The starting design is a 72-residue, three-helix minibinder set against the Tir chaperone protein (CesT) of Vibrio mangrovi.

Target sequence: MFSVDDMLAGITRWLHSSAQTLSFDIDQHRCELCKISAGVRCAFDLESLGDGSLKPELLLNLTRAGLSHFTGVPAYNPETGYVLSQWIPLSEDAEHDSRKTLNVIESLSNQTAVWKELIAGQNGPRRTPAISMHTTHFPQSLSQQLRTF

Starting binder: MSPEELFKAVSLILQIAVLLIEKLKDGNKVSLEELIEHVYDLKDVYGVKDENVKYVIEEVKKLYDLFVKKRQ

Predicted complex (target, then binder):
């Protein structure tokens, strides 16, 4: 099992590398980090819910309802569709940037899980939403990708 | 502005709002010029057409006035 320190070191190596993107799955949610304009965009794919039912109005309503709990921004990626994202400006301190990036990854992963549950309930599933807390784990494939930078 | 263009503009405005709130929470000074610089840095990432950038800037100015100038 990879530690938080291992993840931070991996993100730092990626930040110093020439690679523009890093893609991985967290609890079956696809995430992409991208170096953009002296910052890092962290984006979680929302389109995995299926049938093209996502609409801007729904996503904006979910954003408004969750402002006191979440900071993820709904956006549209031309290549992958709707995402939940946050852009993090880089500083002169890569360790600080890596910690902030990891915190954002965890926060967006949690928000994505909640939003996917709420979106599924909007389509009228008979399932009662689970009360259990979603715990973000960094799967071995993510840790292995971080080590190669 | 079409609904799709409006969504993209609002997404960028929300990203700027998140940056503003984080700076205020850290106790850092916030300049309007820095926020506008971020609009230009990110407009293409969020797919905001040049003709709609002025709308985003006007909304960012409103956010700045609301959260920074009212505190002064």
């Amino acid at each position: 099992m990879f530690s938080v320190d291992d993840m931070l070191a991996g993100i730092t190596r990626w930040l110093h590398s020439s690679a523009q993107t890093l893609s991985f799955d967290i609890d079956q949610h696809r995430c992409e980090l991208c170096k953009i304009s002296a910052g890092v965009r962290c984006a979680f794919d929302l389109e995995s819910l299926g049938d093209g039912s996502l609409k801007p109005e729904l996503l904006l309503n979910l954003t408004r309802a969750g402002l006191s709990h979440f900071t993820g921004v709904p956006a549209y990626n031309p290549e992958t569709g709707y995402v939940l994202s946050q852009w993090i400006p880089l500083s002169e301190d890569a360790e600080h940037d890596s910690r902030k990036t990891l915190n954002v990854i965890e926060s967006l992963s949690n928000q994505t899980a909640v939003w996917k549950e709420l979106i599924a309930g909007q389509n009228g599933p008979r399932r009662t939403p689970a009360i259990s807390m979603h715990t973000t784990h960094f799967p071995q494939s993510l840790s292995q990708q971080l080590r190669t930078f | 502005m079409s609904p799709e263009e409006l969504f993209k503009a609002v997404s960028l405005i929300l990203q700027i709002a998140v940056l503003l709130i984080e700076k205020l929470k850290d106790g850092n000074k916030v300049s309007l010029e820095e926020l506008i610089e971020h609009v230009y840095d990110l407009k293409d990432v969020y797919g905001v057409k040049d003709e709609n950038v002025k709308y985003v800037i006007e909304e960012v100015k409103k956010l700045y006035d609301l959260f920074v100038k009212k505190r002064q």

Binder helix 1 supplies most of the contact. Its Phe7 sits among target Pro56, Leu59, Leu60, Pro74, Ala75 and Tyr82, while its Ser11 and Gln15 hydrogen-bond to the target backbone. Helix 2 rests against target Ile36, Ser37, Ala75 and Trp87.

All structures and binding effects here are inferred by computation, not observed. Each round makes substitutions in the parent, the best design so far, and is compared with it.

## Round 1: Positions 21 and 41

What do Ile21Arg in helix 1 and Asp41His in helix 2 do together?

Result: Predicted binding is improved, and this becomes the parent. Ile21 has no lasting partner, whereas the longer arginine reaches target Phe149. His41 keeps the backbone hydrogen bond to target Ser37, and binder Val10 gains target Phe138. Arginine suits an aromatic neighbour, but neither substitution is tested alone.

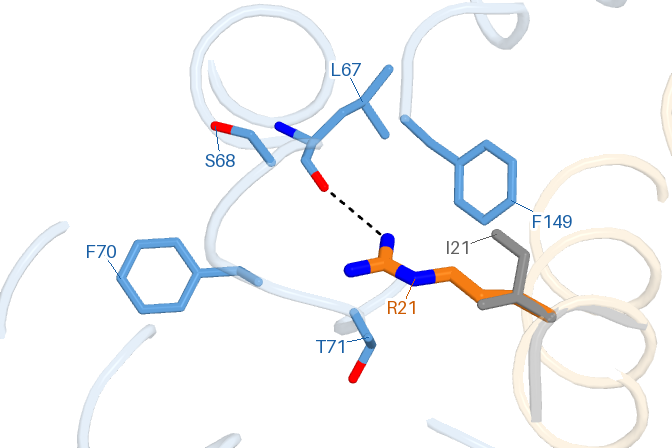
Ile21Arg near target Leu67, Phe70 and Phe149, with the old binder overlaid on the new pose, the old side chain gray, the new orange and target residues blue. Each close-up shows one of several predicted models, with close polar atoms joined by dashes; the text counts only contacts that most of the models share.

## Round 2: Positions 14 and 42

How does the binder respond to Leu14Ala and Leu42Arg?

Result: Predicted binding is greatly reduced, and no reliable pose emerges. In the parent, Leu14 meets target Val73 and Leu146, and Leu42 meets target Trp87. Shrinking one leucine and charging the other plausibly disrupts both hydrophobic contacts.

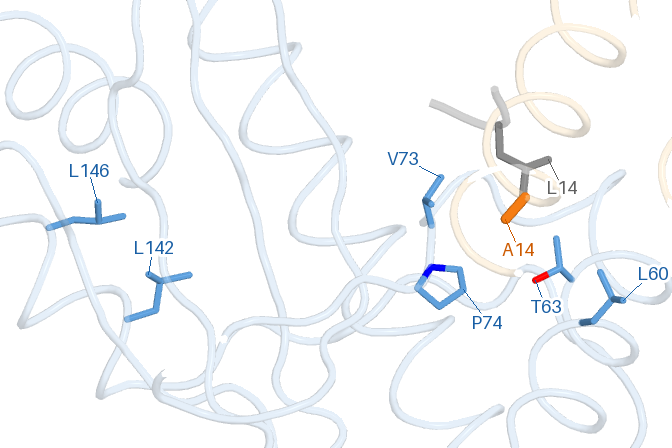
Leu14Ala beside target Val73 and Leu146.

## Round 3: Positions 7 and 59

What follows from Phe7Tyr with Glu59Asn, in helix 3?

Result: A large reduction in predicted binding follows, with the placement uncertain. Phe7 occupies a mostly nonpolar pocket that may have no room or partner for a hydroxyl. Glu59 only grazes target Leu142 and Ser143, though its replacement could also matter.

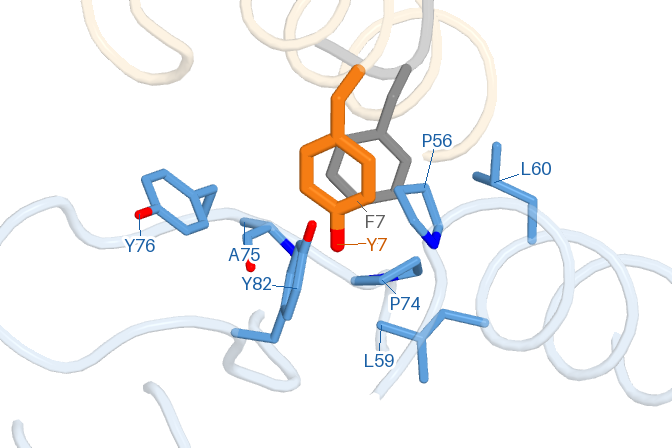
Phe7Tyr among target Pro56, Leu60, Pro74 and Tyr82.

## Round 4: Positions 19 and 41

Where do Leu19Ala and His41Arg leave the design?

Result: Predicted binding is reduced. Alanine gives up leucine's contacts with target Trp87 and Pro89, while Arg41 keeps the backbone bond to target Ser37 and adds contact there. Lost hydrophobic cover is the likelier cause.

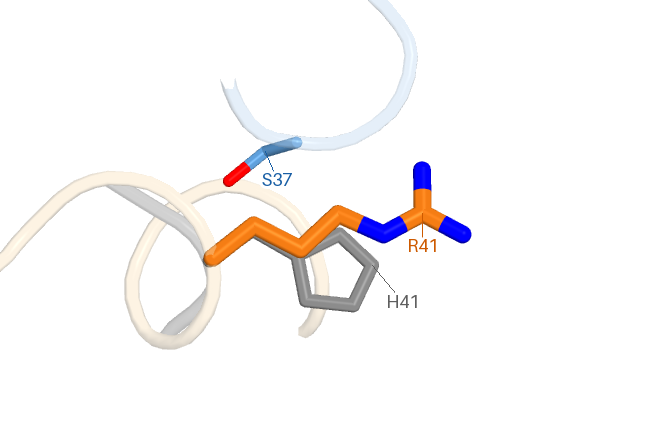
His41Arg beside target Ser37.

## Round 5: Positions 11 and 46

What is the effect of Ser11Gln plus Tyr46Phe?

Result: The pair sharply reduces predicted binding and leaves the pose unresolved. The parent's Ser11 hydrogen-bonds to the backbone of target Pro74, a close approach where glutamine may be too long. Tyr46, against target Ala75, simultaneously loses its hydroxyl.

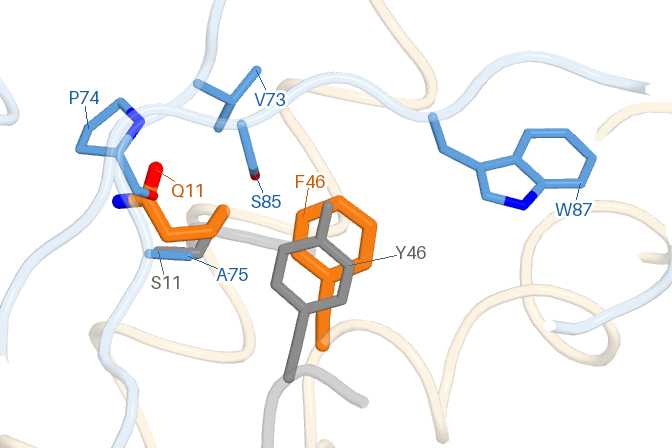
Ser11Gln and Tyr46Phe near target Pro74, Ala75 and Ser85.

## Round 6: Positions 6, 7 and 55

How do Leu6Phe, Phe7His and Tyr55Leu fare?

Result: Predicted binding is much reduced, without a dependable pose. Leu6 merely brushes target Phe138, and Tyr55 has no consistent target partner. Suspicion therefore falls on position 7, where histidine brings a smaller, polar ring to the hydrophobic pocket.

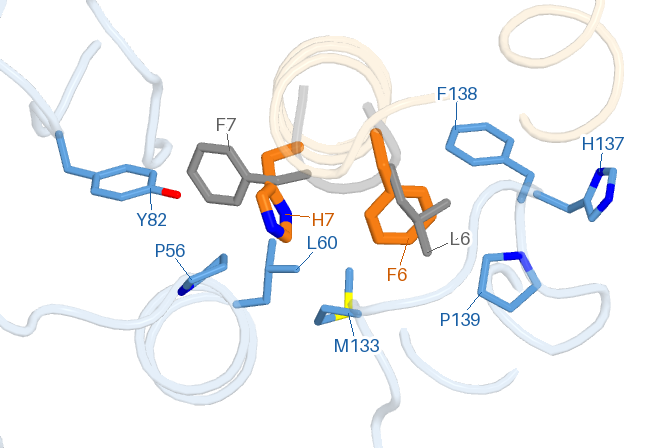
Phe7His and Leu6Phe near target Leu60, Tyr82 and Phe138.

## Round 7: Positions 15, 21 and 55

What happens with Gln15Pro, Arg21Leu and Tyr55Arg?

Result: Predicted binding is heavily reduced, and the binder cannot be placed with confidence. Proline removes the side chain that lies against target Gln86 and bonds to the Trp87 backbone, and may kink helix 1. The arginine that reaches target Phe149 goes too, while position 55 has no steady contact to lose.

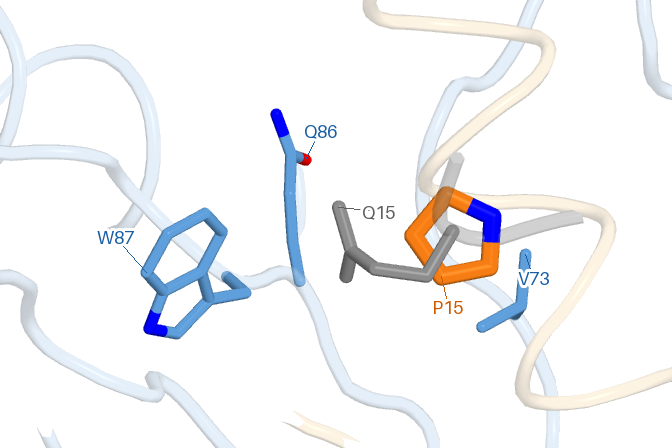
Gln15Pro beside target Gln86 and Trp87.

## Round 8: Positions 7, 59 and 66

What comes of combining Phe7Val, Glu59Phe and Leu66Glu?

Result: The reduction in predicted binding is large, and the pose is doubtful. Valine probably underfills the pocket that holds Phe7. Helix 3 also changes at its light contact with target Leu142 and Ser143, and loses the leucine lying along target Arg147, so blame cannot be assigned.

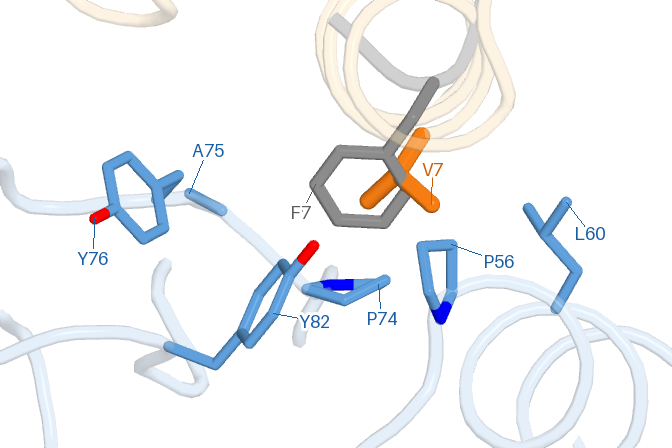
Phe7Val among target Pro56, Leu60, Pro74 and Tyr82.

## Round 9: Positions 14, 41 and 59

How does the design take Leu14Phe, His41Phe and Glu59Val?

Result: Predicted binding is strongly reduced, with no trustworthy pose. A rigid ring may crowd Leu14's space between target Val73 and Leu146. The other substitutions put nonpolar groups near target Ser37 and Ser143, and may contribute.

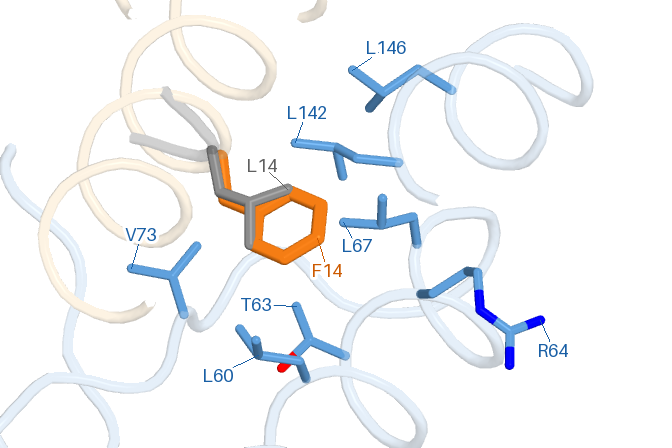
Leu14Phe among target Thr63, Leu67, Val73 and Leu146.

## Round 10: Positions 19 and 67

What do Leu19Trp and Phe67Leu bring?

Result: They reduce predicted binding. Trp19 fails to keep leucine's contacts with target Trp87 and Pro89. Phe67 spans target Leu146, Arg147 and Phe149, whereas Leu67 only skims Arg147. Binder Gln15 also loses packing against Trp87, and gains at binder Phe7, Val10 and Val45 apparently do not compensate.

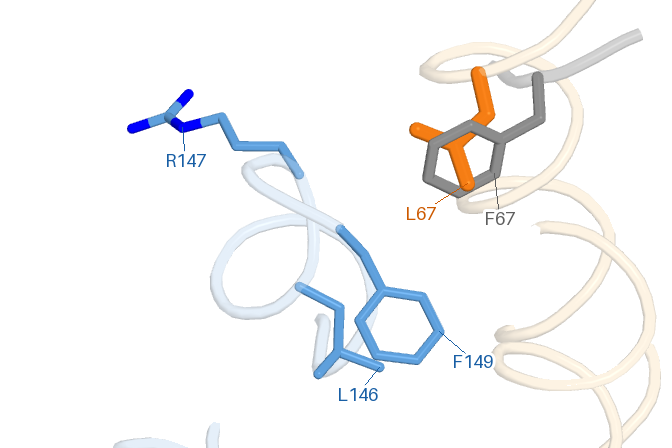
Phe67Leu beside target Leu146, Arg147 and Phe149.

## Round 11: Positions 14, 21 and 45

What is the outcome of Leu14His, Arg21Lys and Val45Ala?

Result: Predicted binding is greatly reduced. Lys21 still meets target Phe149, and Ala45 still meets target Ile36. His14, however, trades target Leu146 for Thr63 and Leu67, putting a polar ring in largely nonpolar surroundings. Binder Tyr46 and Phe67 also lose contacts, suggesting a disturbed fit.

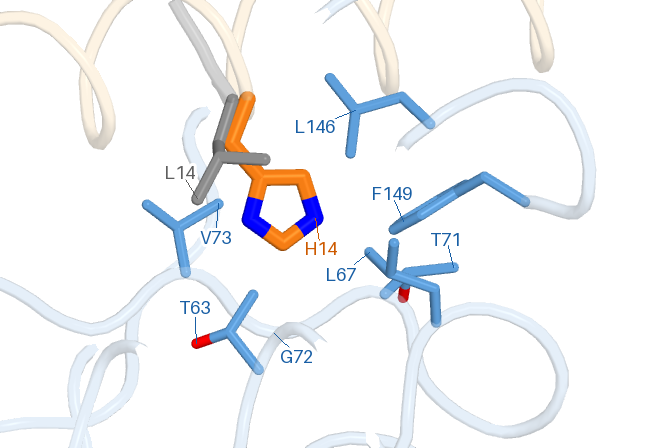
His14 replacing Leu14 near target Thr63, Leu67, Val73 and Leu146.

## Round 12: Position 6

What does Leu6Arg do alone?

Result: Predicted binding is improved, making this the new parent. Leucine's faint touch on target Phe138 disappears, arginine finds no regular partner, and binder Val10 gains target Leu60. The contacts hardly explain the improvement, though a charged side chain may suit this peripheral site.

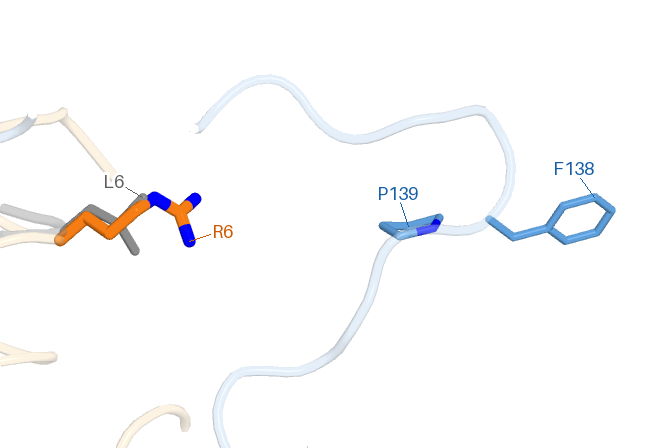
Leu6Arg near target Phe138 and Pro139.

## Round 13: Positions 4, 15 and 45

How do Glu4Met, Gln15Glu and Val45Ala play out?

Result: Together they improve predicted binding and are carried forward. Where Glu4 has no steady contact, methionine lays its flexible, nonpolar chain against target Tyr76 and Tyr82. Glu15 keeps the bond to the target Trp87 backbone and adds Gln86, while Ala45 retains target Ile36.

Binder Arg21 gains hydrogen bonds to the backbone of target Leu67 and Phe70, although binder His41 and Leu14 lose some contact. No single substitution can take the credit.

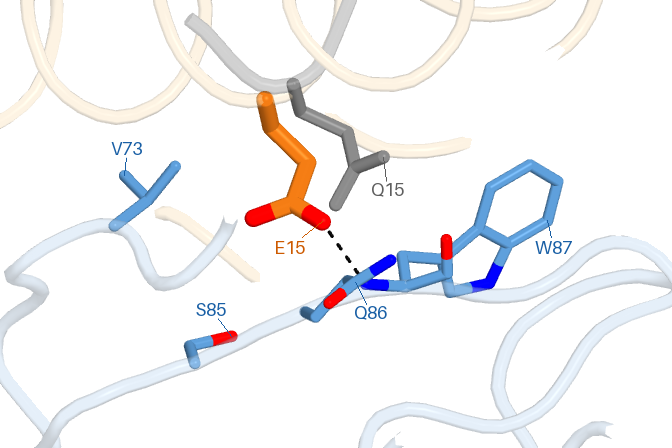
Gln15Glu beside target Gln86 and Trp87.

## Round 14: Position 10

What difference does Val10Thr make?

Result: Predicted binding is essentially unchanged, so the parent stays. Valine lightly touches target Leu60, Phe138 and Leu142, and the similarly shaped threonine still brushes both leucines. Such loose contact seems to tolerate a hydroxyl.

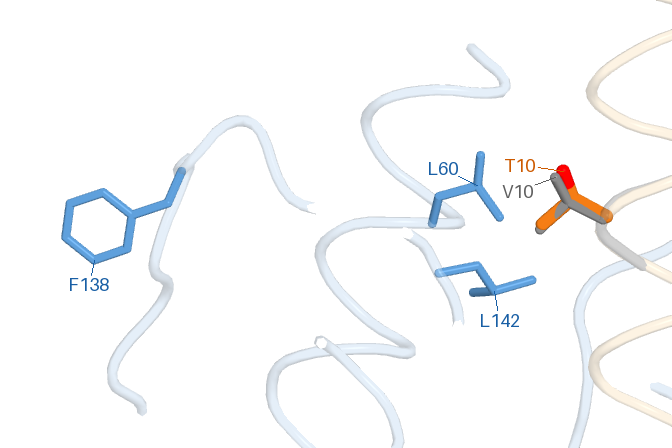
Val10Thr near target Leu60, Phe138 and Leu142.

## Round 15: Positions 10, 21 and 46

What about Val10Phe, Arg21Met and Tyr46Leu?

Result: A large reduction in predicted binding results. Phe10 settles against target Leu60, but Met21 loses arginine's hydrogen bonds and its contact with target Phe149. Leu46 cannot make tyrosine's hydrogen bond to target Ser85 and only grazes Arg41 and Ala75. Binder Ile13, Leu14 and Glu15 also shed contacts, so the cost may be shared.

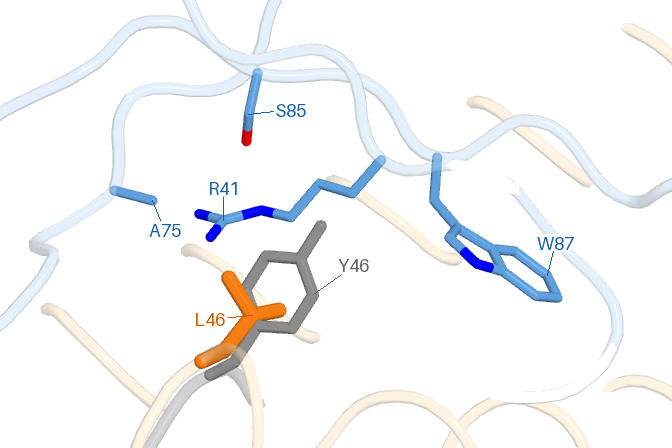
Tyr46Leu near target Arg41, Ala75 and Ser85.

## Round 16: Positions 14 and 22

How does Leu14Phe behave alongside Glu22Gln?

Result: Predicted binding is sharply reduced. Phe14 keeps target Val73 and Leu146 and adds Leu60, Thr63, Arg64, Leu67 and Leu142, yet binder Ser11, Val18 and Leu19 lose contacts. The ring may wedge helix 1 out of position, so more contact need not mean a better fit. Gln22 gives up only a slight touch on target Thr71.

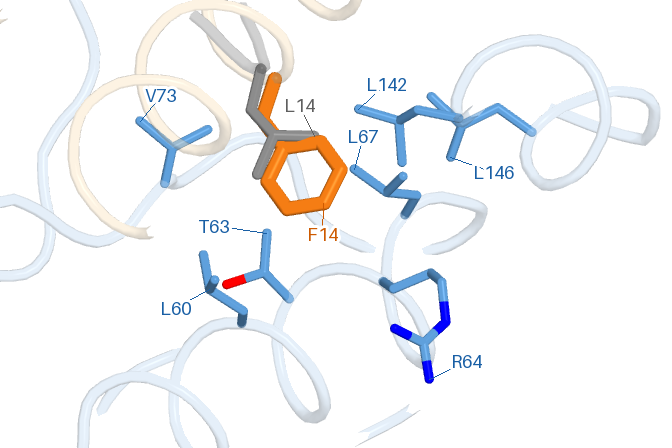
Leu14Phe among target Leu60, Thr63, Val73 and Leu146.

## What this target wants

The best design comes from round 13 and carries Glu4Met, Leu6Arg, Gln15Glu, Ile21Arg, Asp41His and Val45Ala. Its predicted binding is greatly improved over the start, and its interface is modelled with confidence.

Final binder: MSPMERFKAVSLILEIAVLLREKLKDGNKVSLEELIEHVYHLKDAYGVKDENVKYVIEEVKKLYDLFVKKRQ

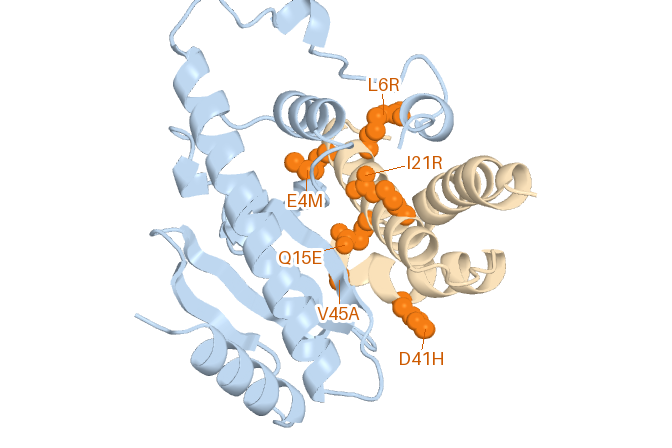
The whole final complex, with the target pale blue, the binder pale orange and side chains differing from the start as orange spheres.

Since most substitutions are tested in groups, preferences at single positions are inferences. Along binder helix 1, the predictions favor Phe7 in the pocket around target Leu60 and Pro74, Leu14 between target Val73 and Leu146, and Leu19 against target Trp87. Met4 extends this nonpolar surface. They also favor side chains that hydrogen-bond to the target backbone: a small Ser11, Glu or Gln at 15, and a long Arg21.

In the other helices, they favor Leu42 against target Trp87, Tyr46 bonding to target Ser85, and Leu66 and Phe67 along target Arg147. Binder position 6 favors arginine over leucine, 10 accepts threonine, and 45 can be small.

The predictions argue against resizing or adding polarity at binder positions 7 and 14, resizing Leu19 or Phe67, placing proline within helix 1, and removing the hydrogen-bonding groups at 21 and 46.